Interviewer: A tyrosine on one of the target's helices sits amid the nanobody's binding loops. The target is an antibiotic biosynthesis monooxygenase from a Gemmatimonadaceae bacterium, with this sequence: MIVVVSRFRVANGMEESVRRAFIERPHRVDRAPGFLGVEALTDREDPTIFYLVTRWTDVESFEEWYGSDEHQRSHALIPDGLKLDAGWTAVRYLLPVDSEGHEEELP

The starting nanobody, numbered sequentially along its chain, is: EVQLVESGGGLVQTGDSLRLSCAASGSIDSIPVWAWFRQAPGKQRELVARVLSARSIHYADFAKVRFTISRDTAKQTVYLQMSSLRPEDTAVYYCAVRLVFLTYWGQGTQVTVSS

A model of the two together, with the target as the first chain:
Amino acid sequence: MIVVVSRFRVANGMEESVRRAFIERPHRVDRAPGFLGVEALTDREDPTIFYLVTRWTDVESFEEWYGSDEHQRSHALIPDGLKLDAGWTAVRYLLPVDSEGHEEELP
Amino acid sequence: EVQLVESGGGLVQTGDSLRLSCAASGSIDSIPVWAWFRQAPGKQRELVARVLSARSIHYADFAKVRFTISRDTAKQTVYLQMSSLRPEDTAVYYCAVRLVFLTYWGQGTQVTVSS
Repeated sequence: MIVVVSRFRVANGMEESVRRAFIERPHRVDRAPGFLGVEALTDREDPTIFYLVTRWTDVESFEEWYGSDEHQRSHALIPDGLKLDAGWTAVRYLLPVDSEGHEEELP
Repeated sequence: EVQLVESGGGLVQTGDSLRLSCAASGSIDSIPVWAWFRQAPGKQRELVARVLSARSIHYADFAKVRFTISRDTAKQTVYLQMSSLRPEDTAVYYCAVRLVFLTYWGQGTQVTVSS
């Protein structure tokens, strides 16, 4: 399993529109091969900062989705004219520490 | 902002090869999806190729045999190697990069293939 965290910051005051777009998203990713889950989060102190935490069976499944037309269409509600702070934008591939299936780590 | 600058277009003859380059300015700290599109006069813009990683590359059917997309991550640059060019490859070629969900476009570079 791989966790992919996307972090971005809205630069032009459109954060409420972005928040609404994620609430109303068309859920296209829910059918993507290898998809396990998504959480869309904002920073508690700074509403311009967003995190998308996604979980996948493997890197190949994520990359197939991320590079696809379906990914682009899943963000169709994102408002025109949105600007992000490009220096803040990051995508990270993360490994779960406690999900390797070691019996020592299970209750 | 990310800005994209294409280069390498020009006038060539049928059967020639041409290498397009596209460099991004500004810092990219995400996993970019690079792509080349083309638009011939009077036609809709169409995907030529896109690349996310060495194992995640897609080509349009017309490009599968004759074109190769590649990237240099350290230089923030994507390339399109075009071989065995034909008159129907004549178009403006656009570089694009998608970061998370926003797509940035270059200005385009003209490729003209004469008979």

How do they meet?

Designer: Structures and shifts in binding alike come from computation, with no measurement to confirm them. That tyrosine is Tyr66, and all three binder loops reach it. CDR1 also lies against the target's strand from Ala90 to Tyr93, CDR2 faces Glu63, and CDR3 extends into a largely hydrophobic patch around Phe8 and Leu84.

Interviewer: Each candidate edits the parent, the best design so far. What does I31L/R98G do?

Designer: The modelled interface deteriorates. In the parent, binder Ile31 rests on target Val91 and Tyr93, while Arg98 hydrogen-bonds to His71 and the Tyr66 backbone. Glycine has no side chain to make those bonds, but the candidate has no reliable placement, and either edit could be responsible.

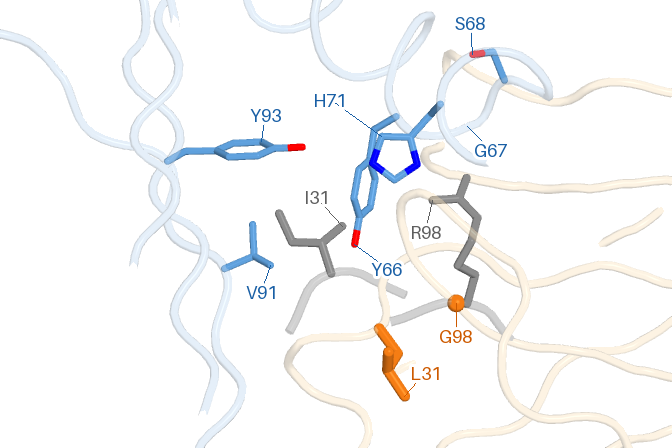
I31L/R98G laid onto the parent's pose near Tyr66, His71, Val91 and Tyr93, with old side chains gray, new ones orange and target residues blue. Here and below, any dashes link polar atoms that lie close in one sampled model; only those that persist from model to model count as bonds in the text.

Interviewer: And S53T, in CDR2?

Designer: Predicted binding holds steady. Binder Ser53 hydrogen-bonds to target Glu63, whereas threonine only grazes it, so that bond seems dispensable here. The parent stays.

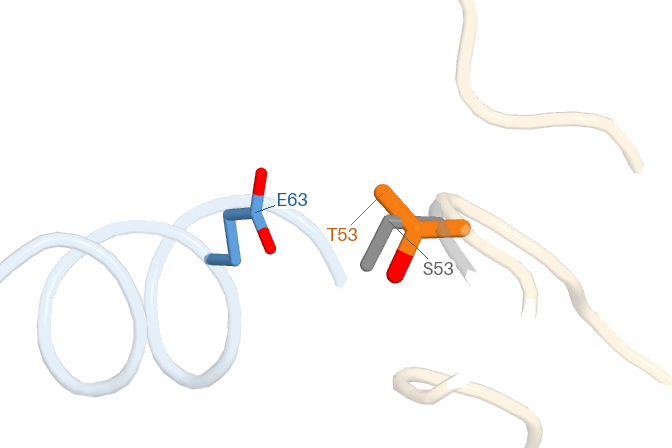
S53T beside target Glu63.

Interviewer: What about D29S, in CDR1?

Designer: The modelled interface is essentially unchanged. Binder Asp29 has a salt bridge and a backbone hydrogen bond with target Arg92; serine merely brushes Thr89 and Ala90. The charge pair apparently adds little, and the edit is not kept.

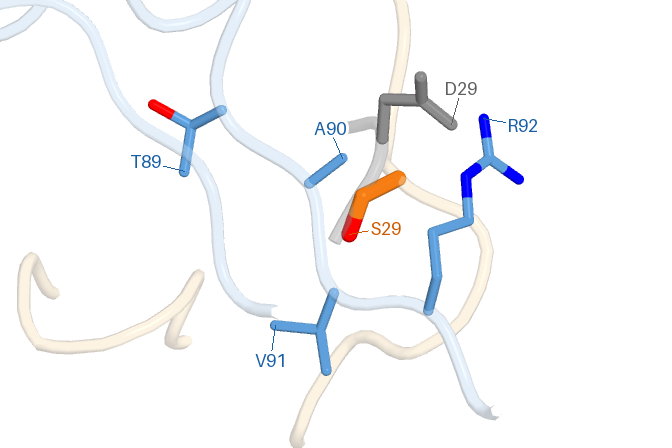
D29S with target Thr89 through Arg92.

Interviewer: How does S30T/R50K fare?

Designer: It is predicted to weaken binding. Binder Ser30 lies against target Thr89, Ala90 and Val91, and Arg50 bonds to the Gly67 backbone and pairs with Asp69. Threonine adds bulk and lysine offers fewer hydrogen-bond donors, but without a dependable pose I cannot single out either.

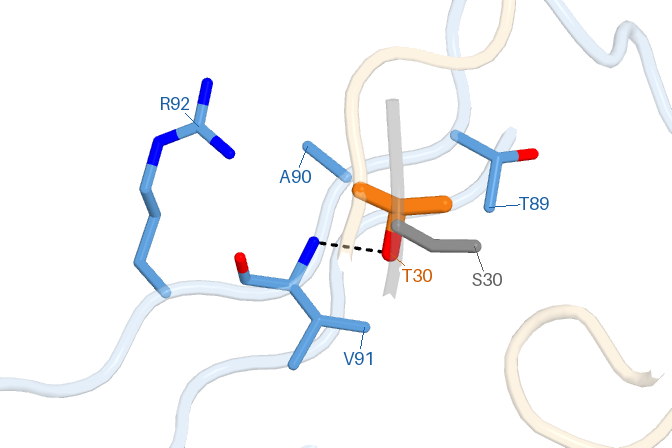
S30T with target Thr89 through Arg92.

Interviewer: What happens with V100S, in CDR3?

Designer: The modelled interface deteriorates. Binder Val100 nestles against target Ser6 and makes a backbone hydrogen bond to Tyr66. The serine candidate finds no convincing pose, perhaps because a smaller, polar side chain fills that space poorly.

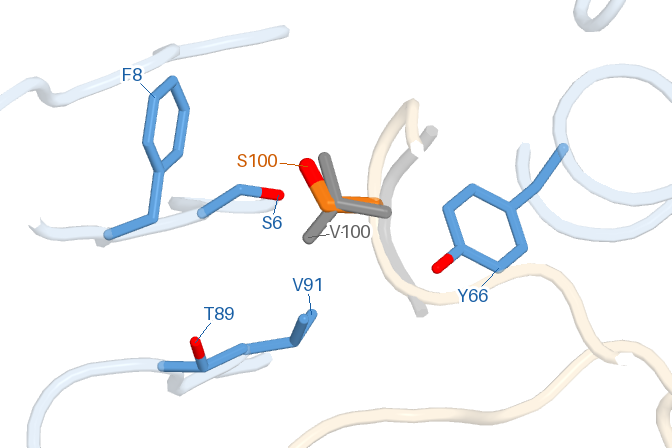
V100S among target Ser6, Phe8, Tyr66, Thr89 and Val91.

Interviewer: And V100Y?

Designer: This too is predicted to weaken binding, again with an uncertain placement. Tyrosine may be too bulky for valine's spot beside target Ser6. Together, the two candidates suggest a space suited to a compact, nonpolar group.

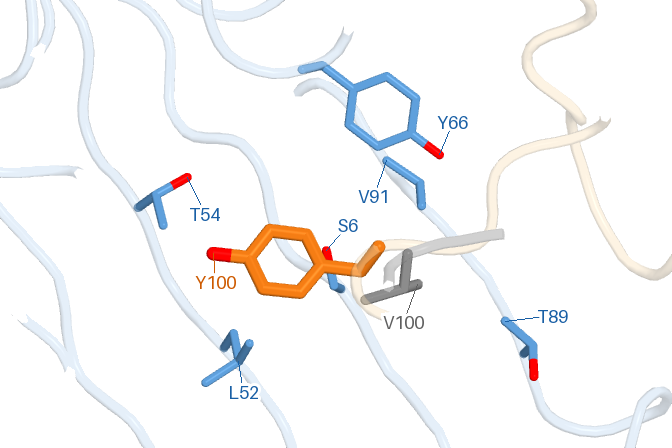
V100Y near target Ser6, Leu52, Tyr66 and Val91.

Interviewer: Where does L52V/R98K lead?

Designer: The modelled interface improves, making this the parent. Binder Val52 keeps leucine's contact with target Glu63 but gives up Tyr66. Lys98 preserves arginine's bonds to His71 and the Tyr66 backbone, and binder Ser56 gains a hydrogen bond to Glu63. The slimmer side chains may let the loops settle better, though neither edit can be credited alone.

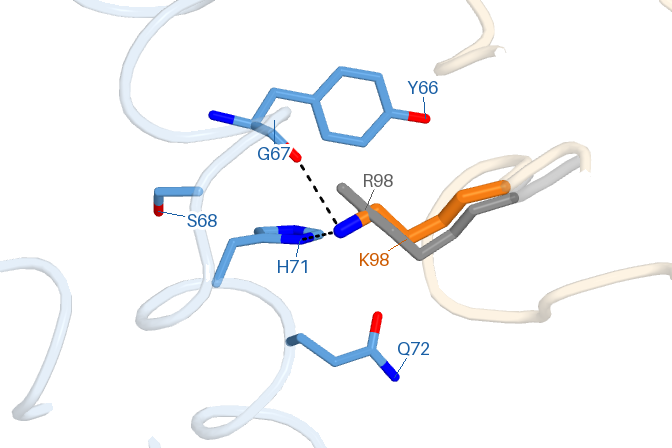
R98K beside target Tyr66, His71 and Gln72.

Interviewer: What does P32N do in CDR1?

Designer: It is predicted to strengthen binding and is carried forward. Proline and asparagine both only skim target Tyr66, so the effect looks indirect. Binder Ile31 gains a backbone-to-backbone hydrogen bond with target Val91, and Lys98 adds a backbone bond to Tyr66, although Ser56 lets go of Glu63. Removing proline's rigid ring may free the loop to adjust.

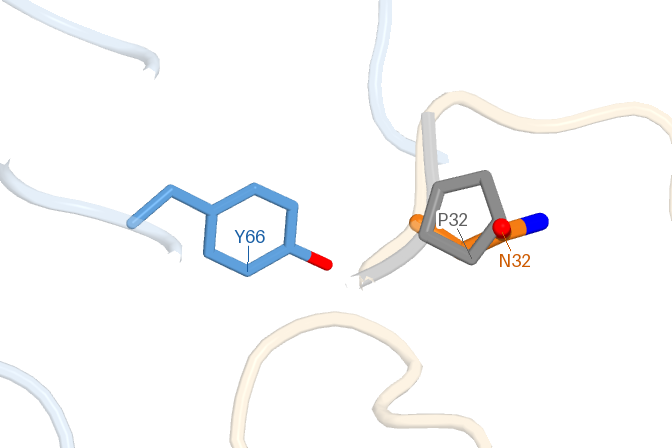
P32N next to target Tyr66.

Interviewer: And S30D?

Designer: The modelled interface improves, and this becomes the parent. Binder Ser30 touches target Ala90 and bonds to the Val91 backbone, while aspartate makes no lasting contact. Its neighbour Asp29 takes over both roles, Ile31 loses its backbone bond to Val91, and Ser56 bonds to target Glu64. I infer that the gain comes from a rearranged loop.

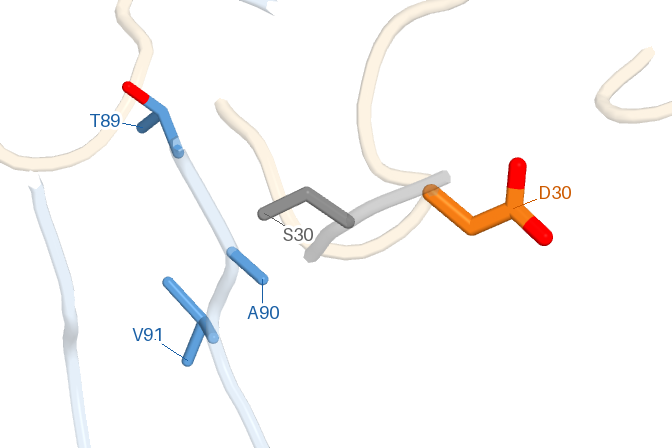
S30D near target Thr89, Ala90 and Val91.

Interviewer: What comes of L99E, in CDR3?

Designer: Binding is predicted to weaken sharply. Binder Leu99 only lightly touches target Tyr66, Ala86 and Thr89. Glutamate sits against Thr89, and Val100 trades that residue for Phe8. Meanwhile, the Lys98 backbone bond to Tyr66 and the Ser56 bond to Glu64 disappear. A charge with no partner is probably costly in these mostly nonpolar surroundings.

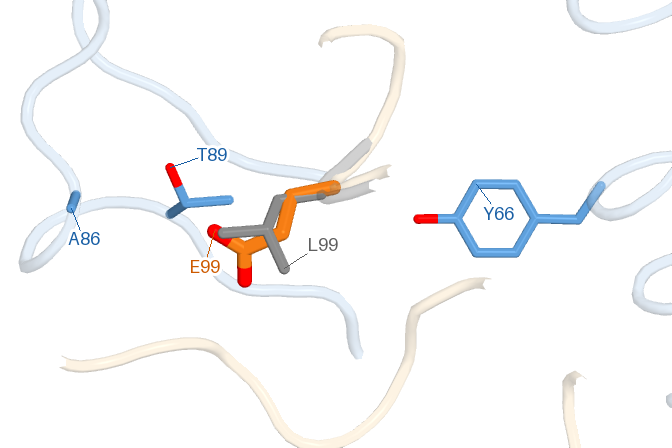
L99E among target Tyr66, Ala86 and Thr89.

Interviewer: How about I31Y/N32M?

Designer: The modelled interface deteriorates badly. Binder Tyr31 meets target Val91 and Tyr93 as isoleucine does, and Met32 still only skims Tyr66. Elsewhere, Leu99 moves closer to Ala86 and Thr89, while Val100 loses Thr89 and Ser56 loses Glu64. The extra bulk may displace the loops, but the contacts do not explain so large a drop or identify which edit causes it.

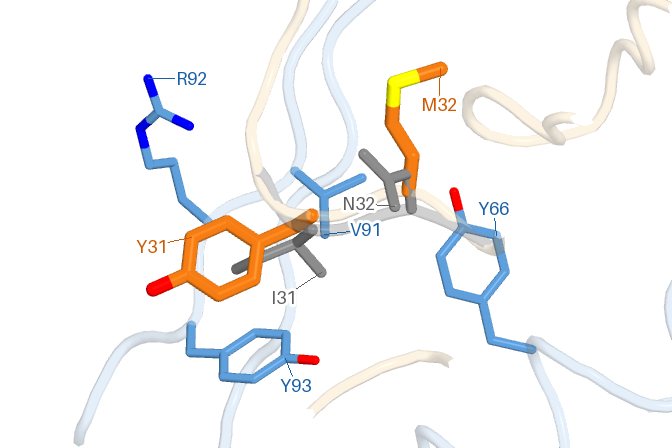
I31Y/N32M with target Tyr66, Val91, Arg92 and Tyr93.

Interviewer: What does D29S/L102I give?

Designer: Predicted binding is about level, so the parent stays. Binder Ser29 retains the contacts with target Ala90 and the Val91 backbone but lacks the Arg92 salt bridge. In CDR3, Ile102 touches target Leu82 as well as Leu84, which leucine already reaches. Binder Ile31 picks up Arg92 and Val100 loses Thr89, with no evident net effect.

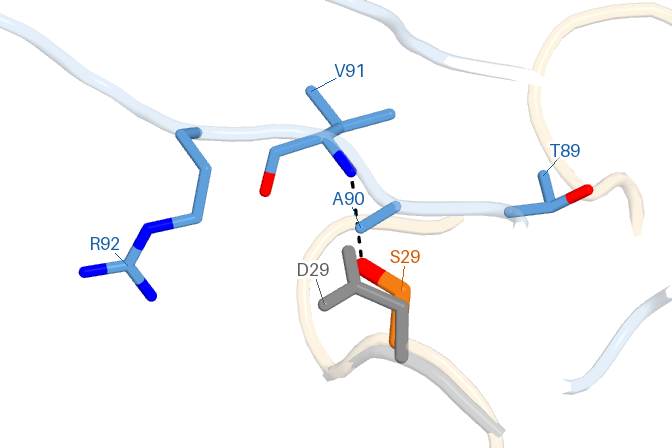
D29S against target Thr89 through Arg92.

Interviewer: And D29S alone, on this parent?

Designer: The modelled interface is much the same, and Asp29 remains. Serine again keeps target Ala90 and the Val91 backbone bond while dropping the salt bridge. That charge pair seems optional, perhaps because water competes for it.

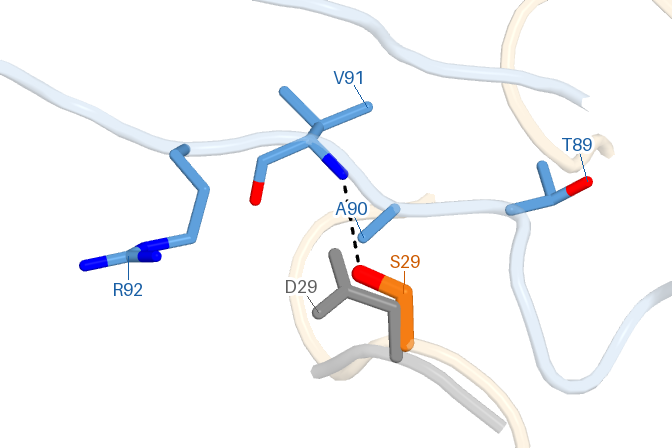
D29S alone, beside target Ala90, Val91 and Arg92.

Interviewer: What follows from F101Q, in CDR3?

Designer: It is predicted to weaken binding greatly. Binder Phe101 fills a pocket lined by target Phe8, Phe22, His75, Ile78, Leu82 and Leu84. Glutamine keeps only Phe8, and its polar amide is a poor match for that greasy lining. New contacts from binder Arg55 to Glu60 and Val100 to Phe8 evidently cannot compensate.

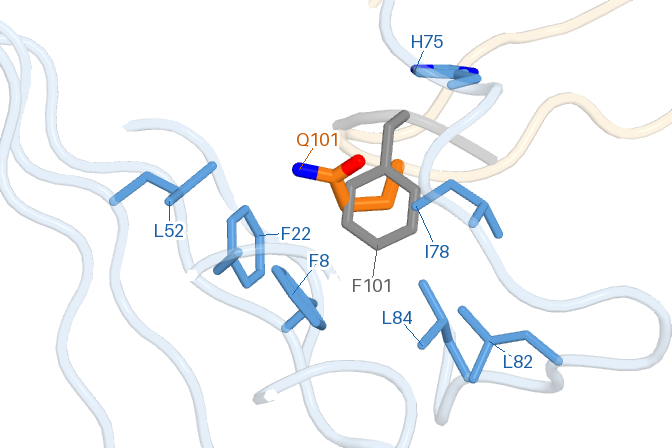
F101Q among target Phe8, Phe22, His75, Ile78, Leu82 and Leu84.

Interviewer: What about V52N, in CDR2?

Designer: The modelled interface deteriorates markedly. Asparagine lies against target Glu63 just as valine does, so the contacts leave this unexplained. Possibly the amide is shielded from water without gaining a hydrogen bond in return.

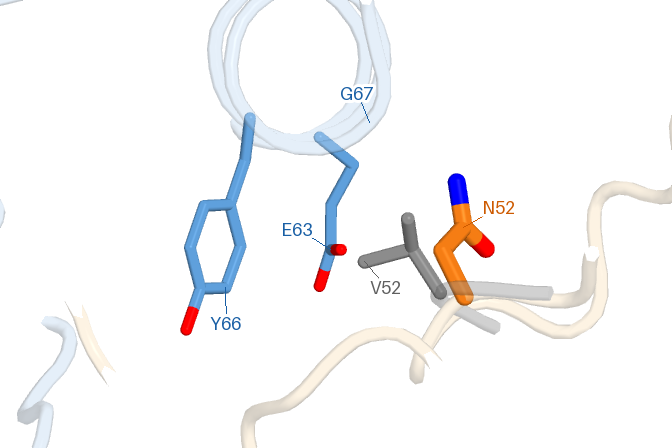
V52N near target Glu63, Tyr66 and Gly67.

Interviewer: And V52H?

Designer: Binding is predicted to weaken steeply. Histidine reaches target Tyr66 as well as Glu63, but binder Val33 loses Gly67, Ser53 loses its bond to Glu63, and Ser56 switches from Glu64 to Glu63. Leucine also reaches Tyr66 in the starting design, so reach alone is unlikely to be the trouble. With asparagine in mind, I suspect this position disfavors polar groups.

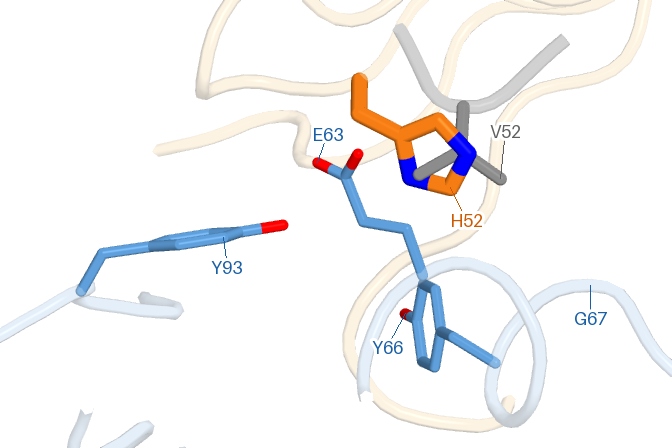
V52H with target Glu63, Tyr66, Gly67 and Tyr93.

Interviewer: Which design comes out best overall?

Designer: The one carrying S30D/P32N/L52V/R98K. It is predicted to bind far more strongly than the start, with moderate confidence in the modelled interface. Its sequence is: EVQLVESGGGLVQTGDSLRLSCAASGSIDDINVWAWFRQAPGKQRELVARVVSARSIHYADFAKVRFTISRDTAKQTVYLQMSSLRPEDTAVYYCAVKLVFLTYWGQGTQVTVSS

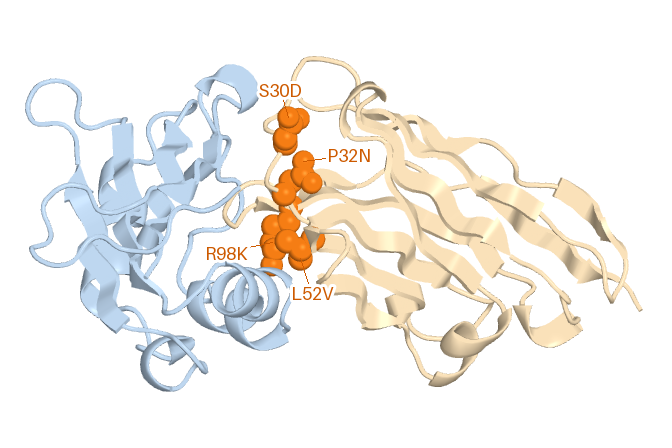
The final complex, with the target pale blue, the binder pale orange and side chains that differ from the start as orange spheres.

Interviewer: So what does this target want from a binder?

Designer: The predictions favor a hydrophobic CDR3, with Phe101 filling the target's pocket, a compact Val100 beside Ser6, and leucine or isoleucine at binder position 102 against Leu84. They favor a long hydrogen-bond donor such as Lys98 reaching target His71 and the Tyr66 backbone. In CDR2, the best design has nonpolar Val52 against Glu63 and Arg50 bonded to the Gly67 backbone. In CDR1, Ile31 covers Val91 and Tyr93, Asn32 and Asp30 seem to help through loop shape, and position 29 can bond to the Val91 backbone without needing a charge.

The predictions argue against polar replacements at binder positions 52, 100 and 101, a negative charge at 99, a large ring at 100, and enlarging 31 and 32 together.